Mutating a minibinder against the PH domain of beta-1-syntrophin

Our target was the pleckstrin homology (PH) domain of human beta-1-syntrophin, an adaptor protein associated with dystrophin. The site ran across several beta strands and onto neighbouring loops and helices, with a mixture of aromatic, aliphatic and charged side chains.

Target sequence: EIRHLGWLAEKVPGESKKQWKPALVVLTEKDLLIYDSMPRRKEAWFSPVHTYPLLATRLVHSGPGKGSPQAGVDLSFATRTGTRQGIETHLFRAETSRDLSHWTRSIVQGCH

The starting minibinder, 64 residues long: ESNEIKLAFLSFLADQFRVPVRDPALERRARKYMRNPAAVTRDDLVELLNVVLRFFRAERREAQ

Nobody measured binding here; every structure and outcome I describe was predicted by computation. Each mutant was made from the best design so far, which I call the template, and compared with it.

1. We began with histidine in place of Phe56, in the binder's third helix, and the prediction was no change from the template. Neither design could be placed reliably on the target, so there were no contacts to compare. Phenylalanine stayed.

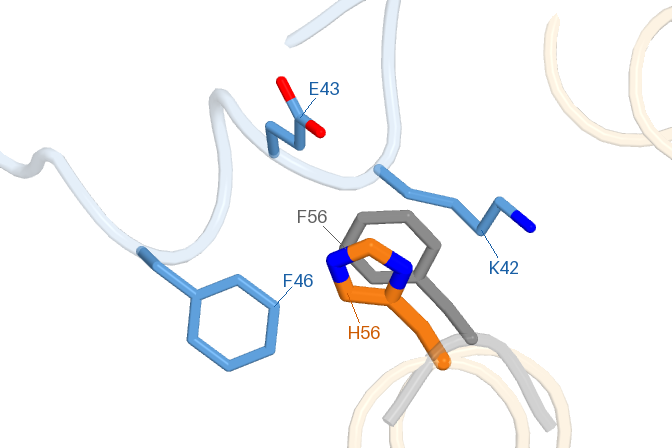
Histidine (orange) in place of binder Phe56 (gray), with target Lys42, Glu43 and Phe46 in blue. These views use one predicted model apiece and draw its polar contacts as dashes; the text goes by what most predictions agree on, which may be fewer bonds.

2. Next came tyrosines in place of both Leu53 and Arg57, also in the third helix. This mutant was predicted to be a worse binder than the template. Its position on the target was again uncertain, so I could offer no structural reason, and the pair was dropped.

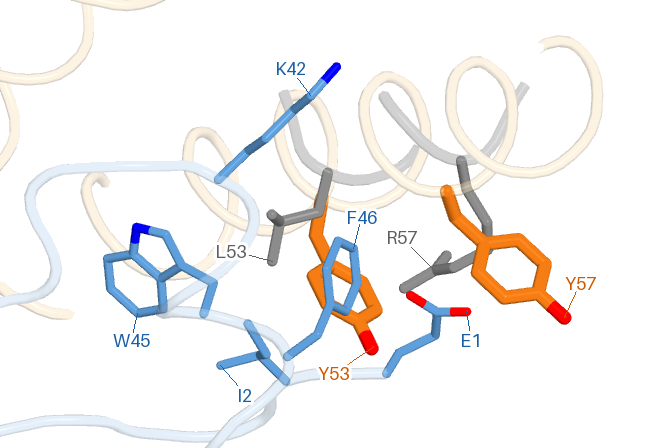
Tyrosines in place of binder Leu53 and Arg57, with target Glu1, Ile2, Lys42, Trp45 and Phe46.

3. With arginine in place of Ile5, in the first helix, predicted binding improved greatly. The binder now had a well-defined position, in which Arg5 lay against target Trp7 and formed a salt bridge with target Glu95. Arginine can rest along an aromatic ring while its charged tip stays near water or an acid, which may have suited this spot better than a short, purely hydrophobic side chain. This mutant became the template.

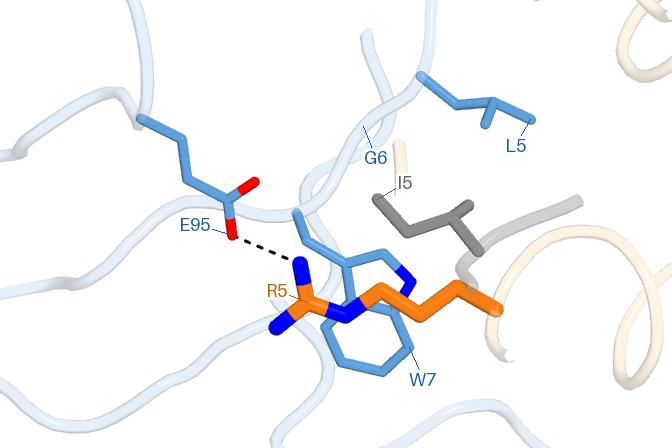
Arginine in place of binder Ile5, with target Leu5, Gly6, Trp7 and Glu95.

4. One turn along that helix, methionine in place of Phe9 was a predicted improvement on the template. The phenylalanine had touched target Leu5, Leu24, Met38 and Trp45; methionine kept Leu24 and Met38 and exchanged the others for Trp7. Nearby, binder Ala8 met target Met38 as binder Phe12 left it, and binder Glu1 drew close to the like charge of target Asp99. My reading was that a flexible side chain fitted this hydrophobic patch more easily than a rigid ring. Met9 was carried forward.

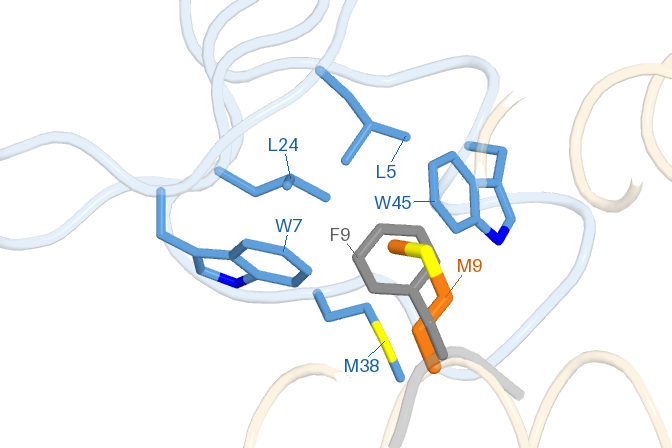
Methionine in place of binder Phe9, with target Leu5, Trp7, Leu24, Met38 and Trp45.

5. The mutant with glutamate in place of Arg42 and tryptophan in place of Arg60, both in the third helix, was computed to be a worse binder than the template. Arg42 had rested on target Gly6 and paired with target Asp99. Glutamate touched target His4 and Leu5 instead, and set a negative charge beside that aspartate. Arg60 had leaned on target Phe46, whereas tryptophan found no lasting partner. Either the repulsion or the lost packing could have been responsible, and gains elsewhere, including a hydrogen bond from binder Asn50 to target Glu1, did not compensate. Neither mutation was kept.

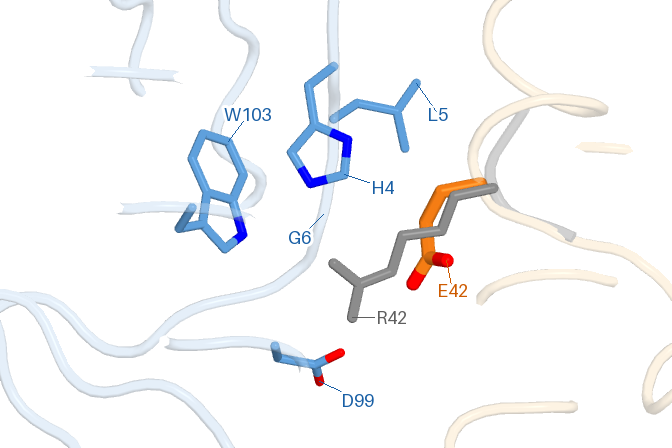
Glutamate in place of binder Arg42, with target His4, Leu5, Gly6 and Asp99.

6. With tyrosine in place of Glu1, in the binder's opening loop, modelled binding worsened. The glutamate had touched target Trp7 and made a backbone hydrogen bond to target Glu95, despite the negative charges on that residue and on target Asp99. Tyrosine lay across target Leu5, Gly6 and Trp7 and hydrogen-bonded to the Leu5 backbone. Other contacts shifted too: binder Arg42 left target Asp99 for His102, binder Met9 left target Leu24 for Trp45, and binder Val46 lost target His4. Perhaps accommodating the ring cost more than removing the charge saved. Glu1 stayed.

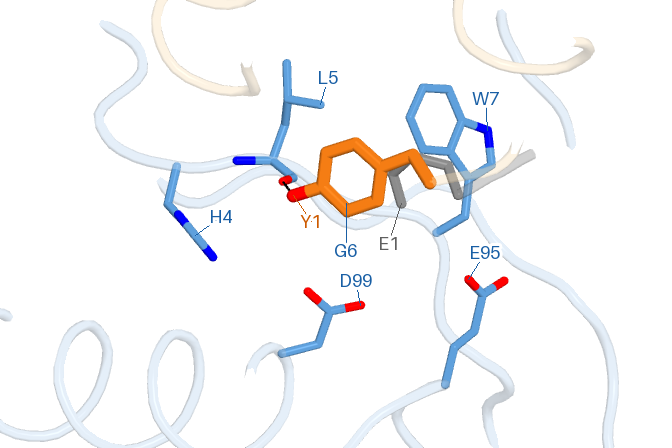
Tyrosine in place of binder Glu1, with target Leu5, Gly6, Trp7, Glu95 and Asp99.

7. Then came glutamate in place of Ala8 together with valine in place of Arg42, and the prediction was a slight improvement on the template. Glu8 kept alanine's contact with target Met38 and added a salt bridge to target Arg40. Position 42 gave up target Gly6 and the bridge to Asp99, settling against target His4 and Leu5. Meanwhile binder Phe12 regained target Met38, and binder Arg5 lost its bridge to target Glu95. The new charge pair and the compact valine were both plausible contributors, but this mutant could not separate them. Both entered the template.

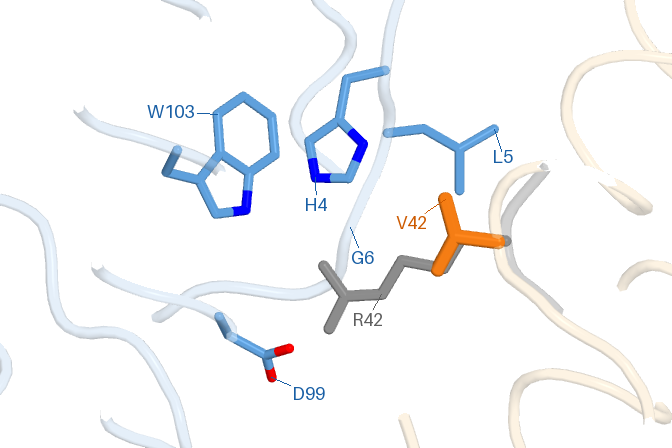
Valine in place of binder Arg42, with target His4, Leu5, Gly6 and Asp99.

8. The mutant with valine in place of Phe56 was predicted to be about as good a binder as the template. The smaller side chain still reached target Lys42 and Phe46, suggesting that a ring was unnecessary here. Among other shifts, binder Arg5 recovered its salt bridge to target Glu95, while binder Arg57 lost one to target Glu1. The template stood.

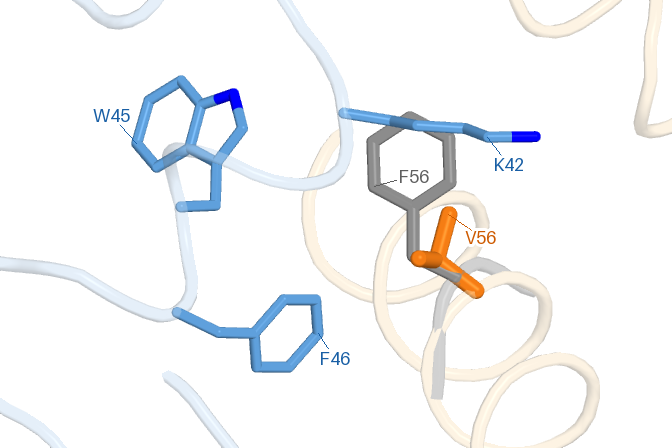
Valine in place of binder Phe56, with target Lys42, Trp45 and Phe46.

9. With arginine in place of Lys32, in the second helix, computed binding held. Neither residue made lasting contact with the target, and the positive charge was preserved, which probably explained the lack of effect. Lysine remained.

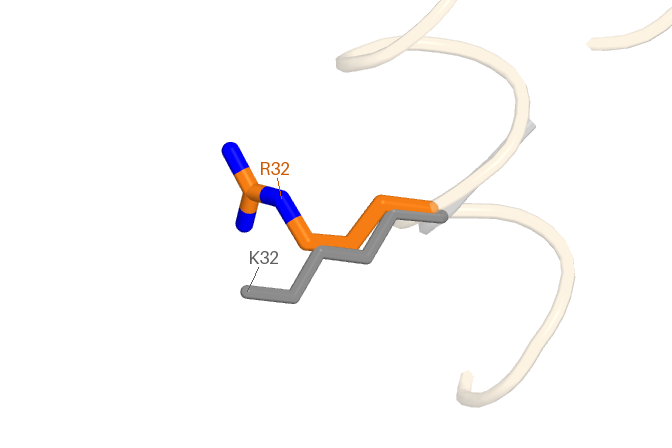
Arginine in place of binder Lys32, with no target residue near enough to draw.

10. Isoleucine in place of Arg5, a return to the starting residue, was a predicted step back from the template. Both side chains touched target Trp7, and the template already lacked the bridge to target Glu95, so the contacts did not explain the loss. Arginine may have offered a looser attraction to the nearby acids, or a better fit against the ring. It was retained.

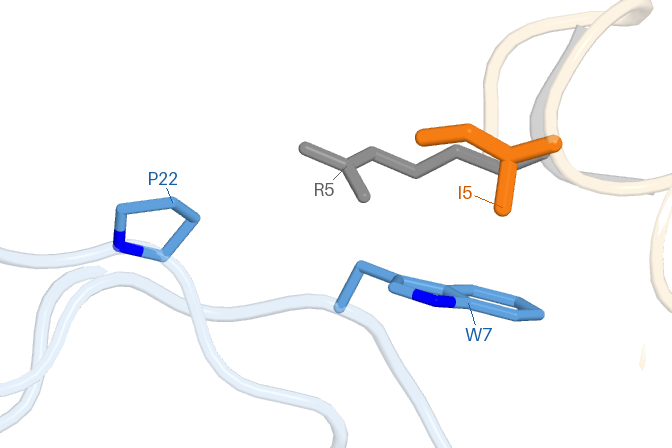
Isoleucine in place of binder Arg5, with target Trp7 and Pro22.

11. The mutant with valine in place of binder Glu1 was expected to bind about as well as the template. Valine stayed against target Trp7, replaced a hydrogen bond to that residue's backbone with a backbone hydrogen bond to target Glu95, and removed the negative charge near target Glu95 and Asp99. Since neither valine nor tyrosine helped, I inferred that this repulsion cost little. Valine was not adopted.

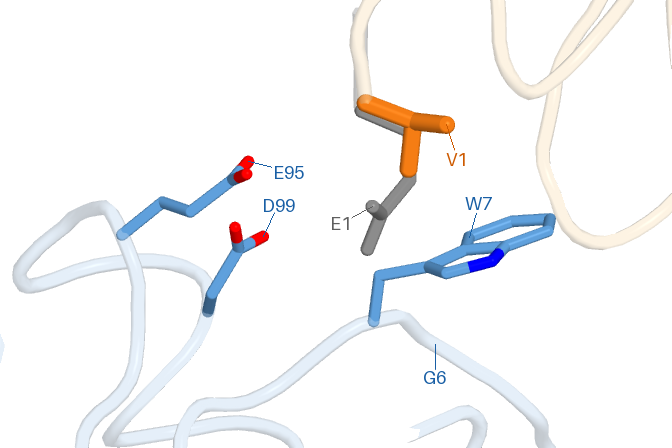
Valine in place of binder Glu1, with target Gly6, Trp7, Glu95 and Asp99.

12. Glutamate in place of Asp15, combined with leucine in place of Phe56, gave no predicted change from the template. Position 15, in the first helix, had no regular target partner with either acid. Leucine met target Lys42 and Phe46 just as phenylalanine had, and the contacts gained and lost elsewhere seemed to balance. Both mutations were set aside.

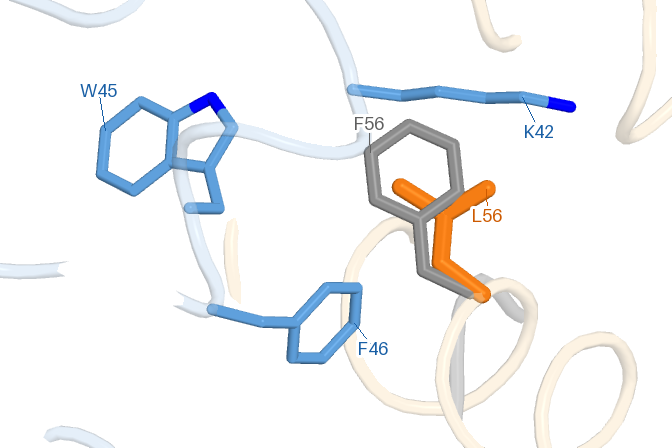
Leucine in place of binder Phe56, with target Lys42, Trp45 and Phe46.

13. The mutant with isoleucine in place of Val46, in the third helix, was modelled as an equally good binder. Both residues sat against target Ile2, His4 and Leu5, so the extra carbon found no new partner. Elsewhere the binder gained polar contacts to target Glu1 and Glu95 but lost some packing along the target strand, apparently an even exchange. Valine stayed.

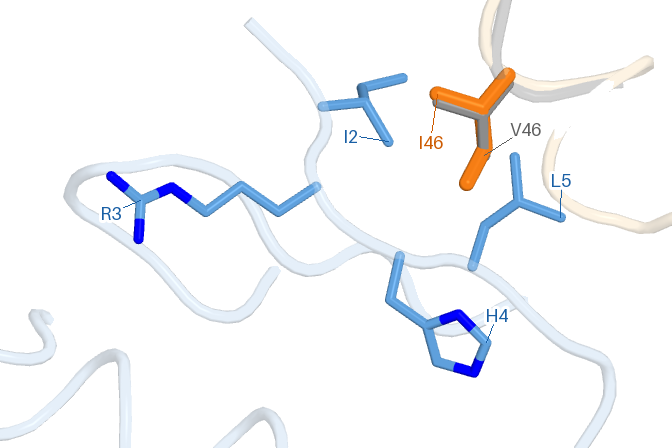
Isoleucine in place of binder Val46, with target Ile2, Arg3, His4 and Leu5.

14. With tryptophan in place of Phe12, in the first helix, predicted binding held steady. Both rings touched target Met38, Arg40 and Trp45, and tryptophan added a hydrogen bond to the Arg40 backbone. Such a bond replaces bonds to water, which may be why it brought no clear benefit. The template kept phenylalanine.

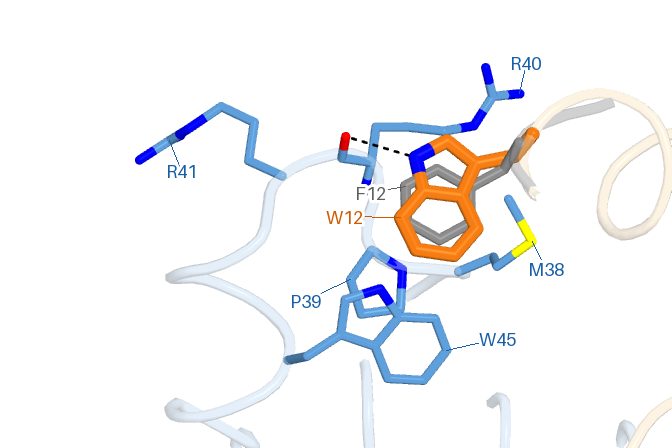
Tryptophan in place of binder Phe12, with target Met38, Pro39, Arg40, Arg41 and Trp45.

15. For tyrosine in place of Phe56, the computed result was no change from the template. Tyrosine kept target Lys42 and Phe46 and also reached target Trp45, while binder Arg5 again paired with target Glu95. Taken with valine and leucine, this suggested a position tolerant of different sizes and shapes. The mutation was not taken up.

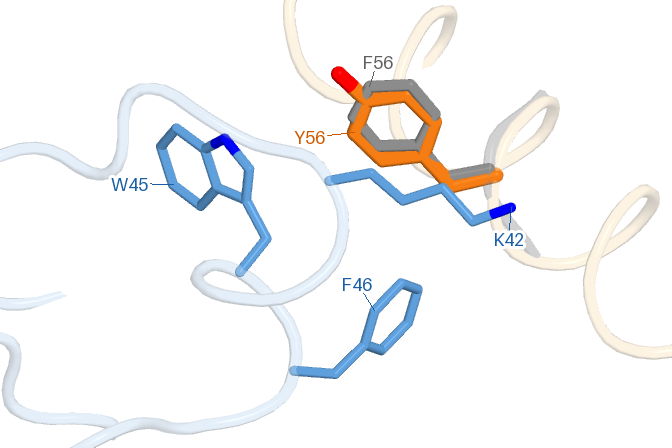
Tyrosine in place of binder Phe56, with target Lys42, Trp45 and Phe46.

16. The mutant with methionine in place of Glu8 was predicted to bind about as well as the template. Methionine still touched target Met38 and lay against target Arg40, where glutamate had made a salt bridge. Binder Arg5 also recovered its bridge to target Glu95. These contacts may have stood in for the lost charge pair, so an acid did not appear essential here. Glu8 remained.

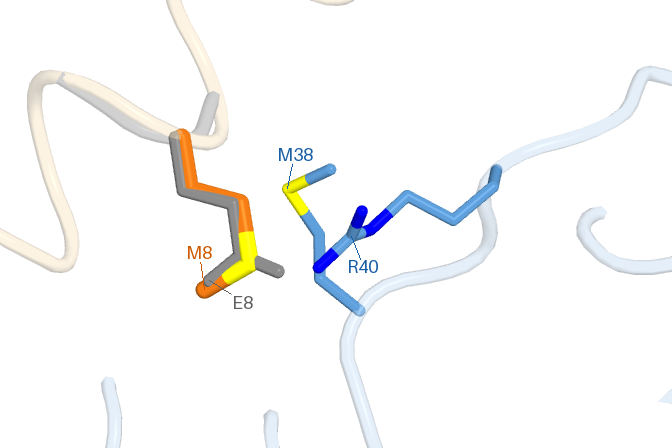
Methionine in place of binder Glu8, with target Met38 and Arg40.

The best design overall was therefore mutant 7, which differed from the start by carrying Arg5, Glu8, Met9 and Val42. It was predicted to bind far better than the starting design, through a confidently modelled interface.

Its sequence: ESNERKLEMLSFLADQFRVPVRDPALERRARKYMRNPAAVTVDDLVELLNVVLRFFRAERREAQ

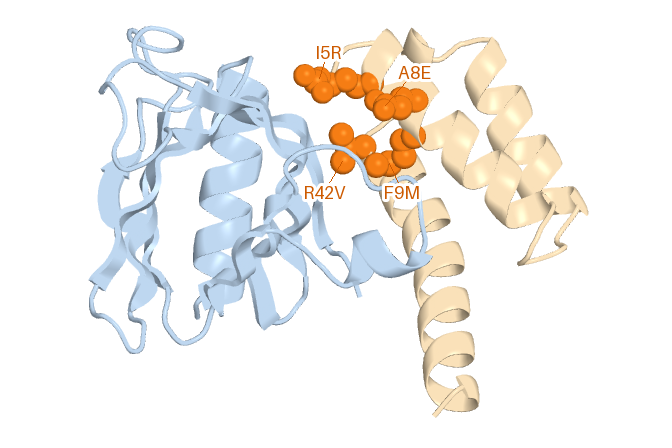
The whole final complex, with the target pale blue, the binder pale orange and the side chains that differ from the start as orange spheres.

So what did this target want from a binder? The predictions favored an interface carried by the first and third helices. On the first, the clearest preferences were arginine at position 5, against target Trp7, and flexible, hydrophobic methionine at position 9, among target Leu5, Trp7, Leu24 and Met38. Beside target Met38 and Arg40, position 8 accepted glutamate or methionine, and position 12 either phenylalanine or tryptophan.

On the third helix, the favored design laid aliphatic Val42, Leu45, Val46, Leu49 and Leu53 across target Ile2, His4, Leu5, Trp7 and Trp45. Polar residues bordered them: binder Asn50 hydrogen-bonded to the backbone of target Ile2, binder Arg54 and Arg57 paired with target Glu1, binder Glu59 paired with target Lys42, and binder Arg60 rested on target Phe46. Most of these were never varied alone, so their individual importance stayed open. Position 56 tolerated both aliphatic and aromatic side chains.

The predictions argued against isoleucine at binder position 5, phenylalanine at 9 and tyrosine at 1. They also disfavored two combinations: tyrosines at 53 and 57, tried only on the starting design, and tryptophan at 60 together with glutamate at 42, where the acid faced target Asp99.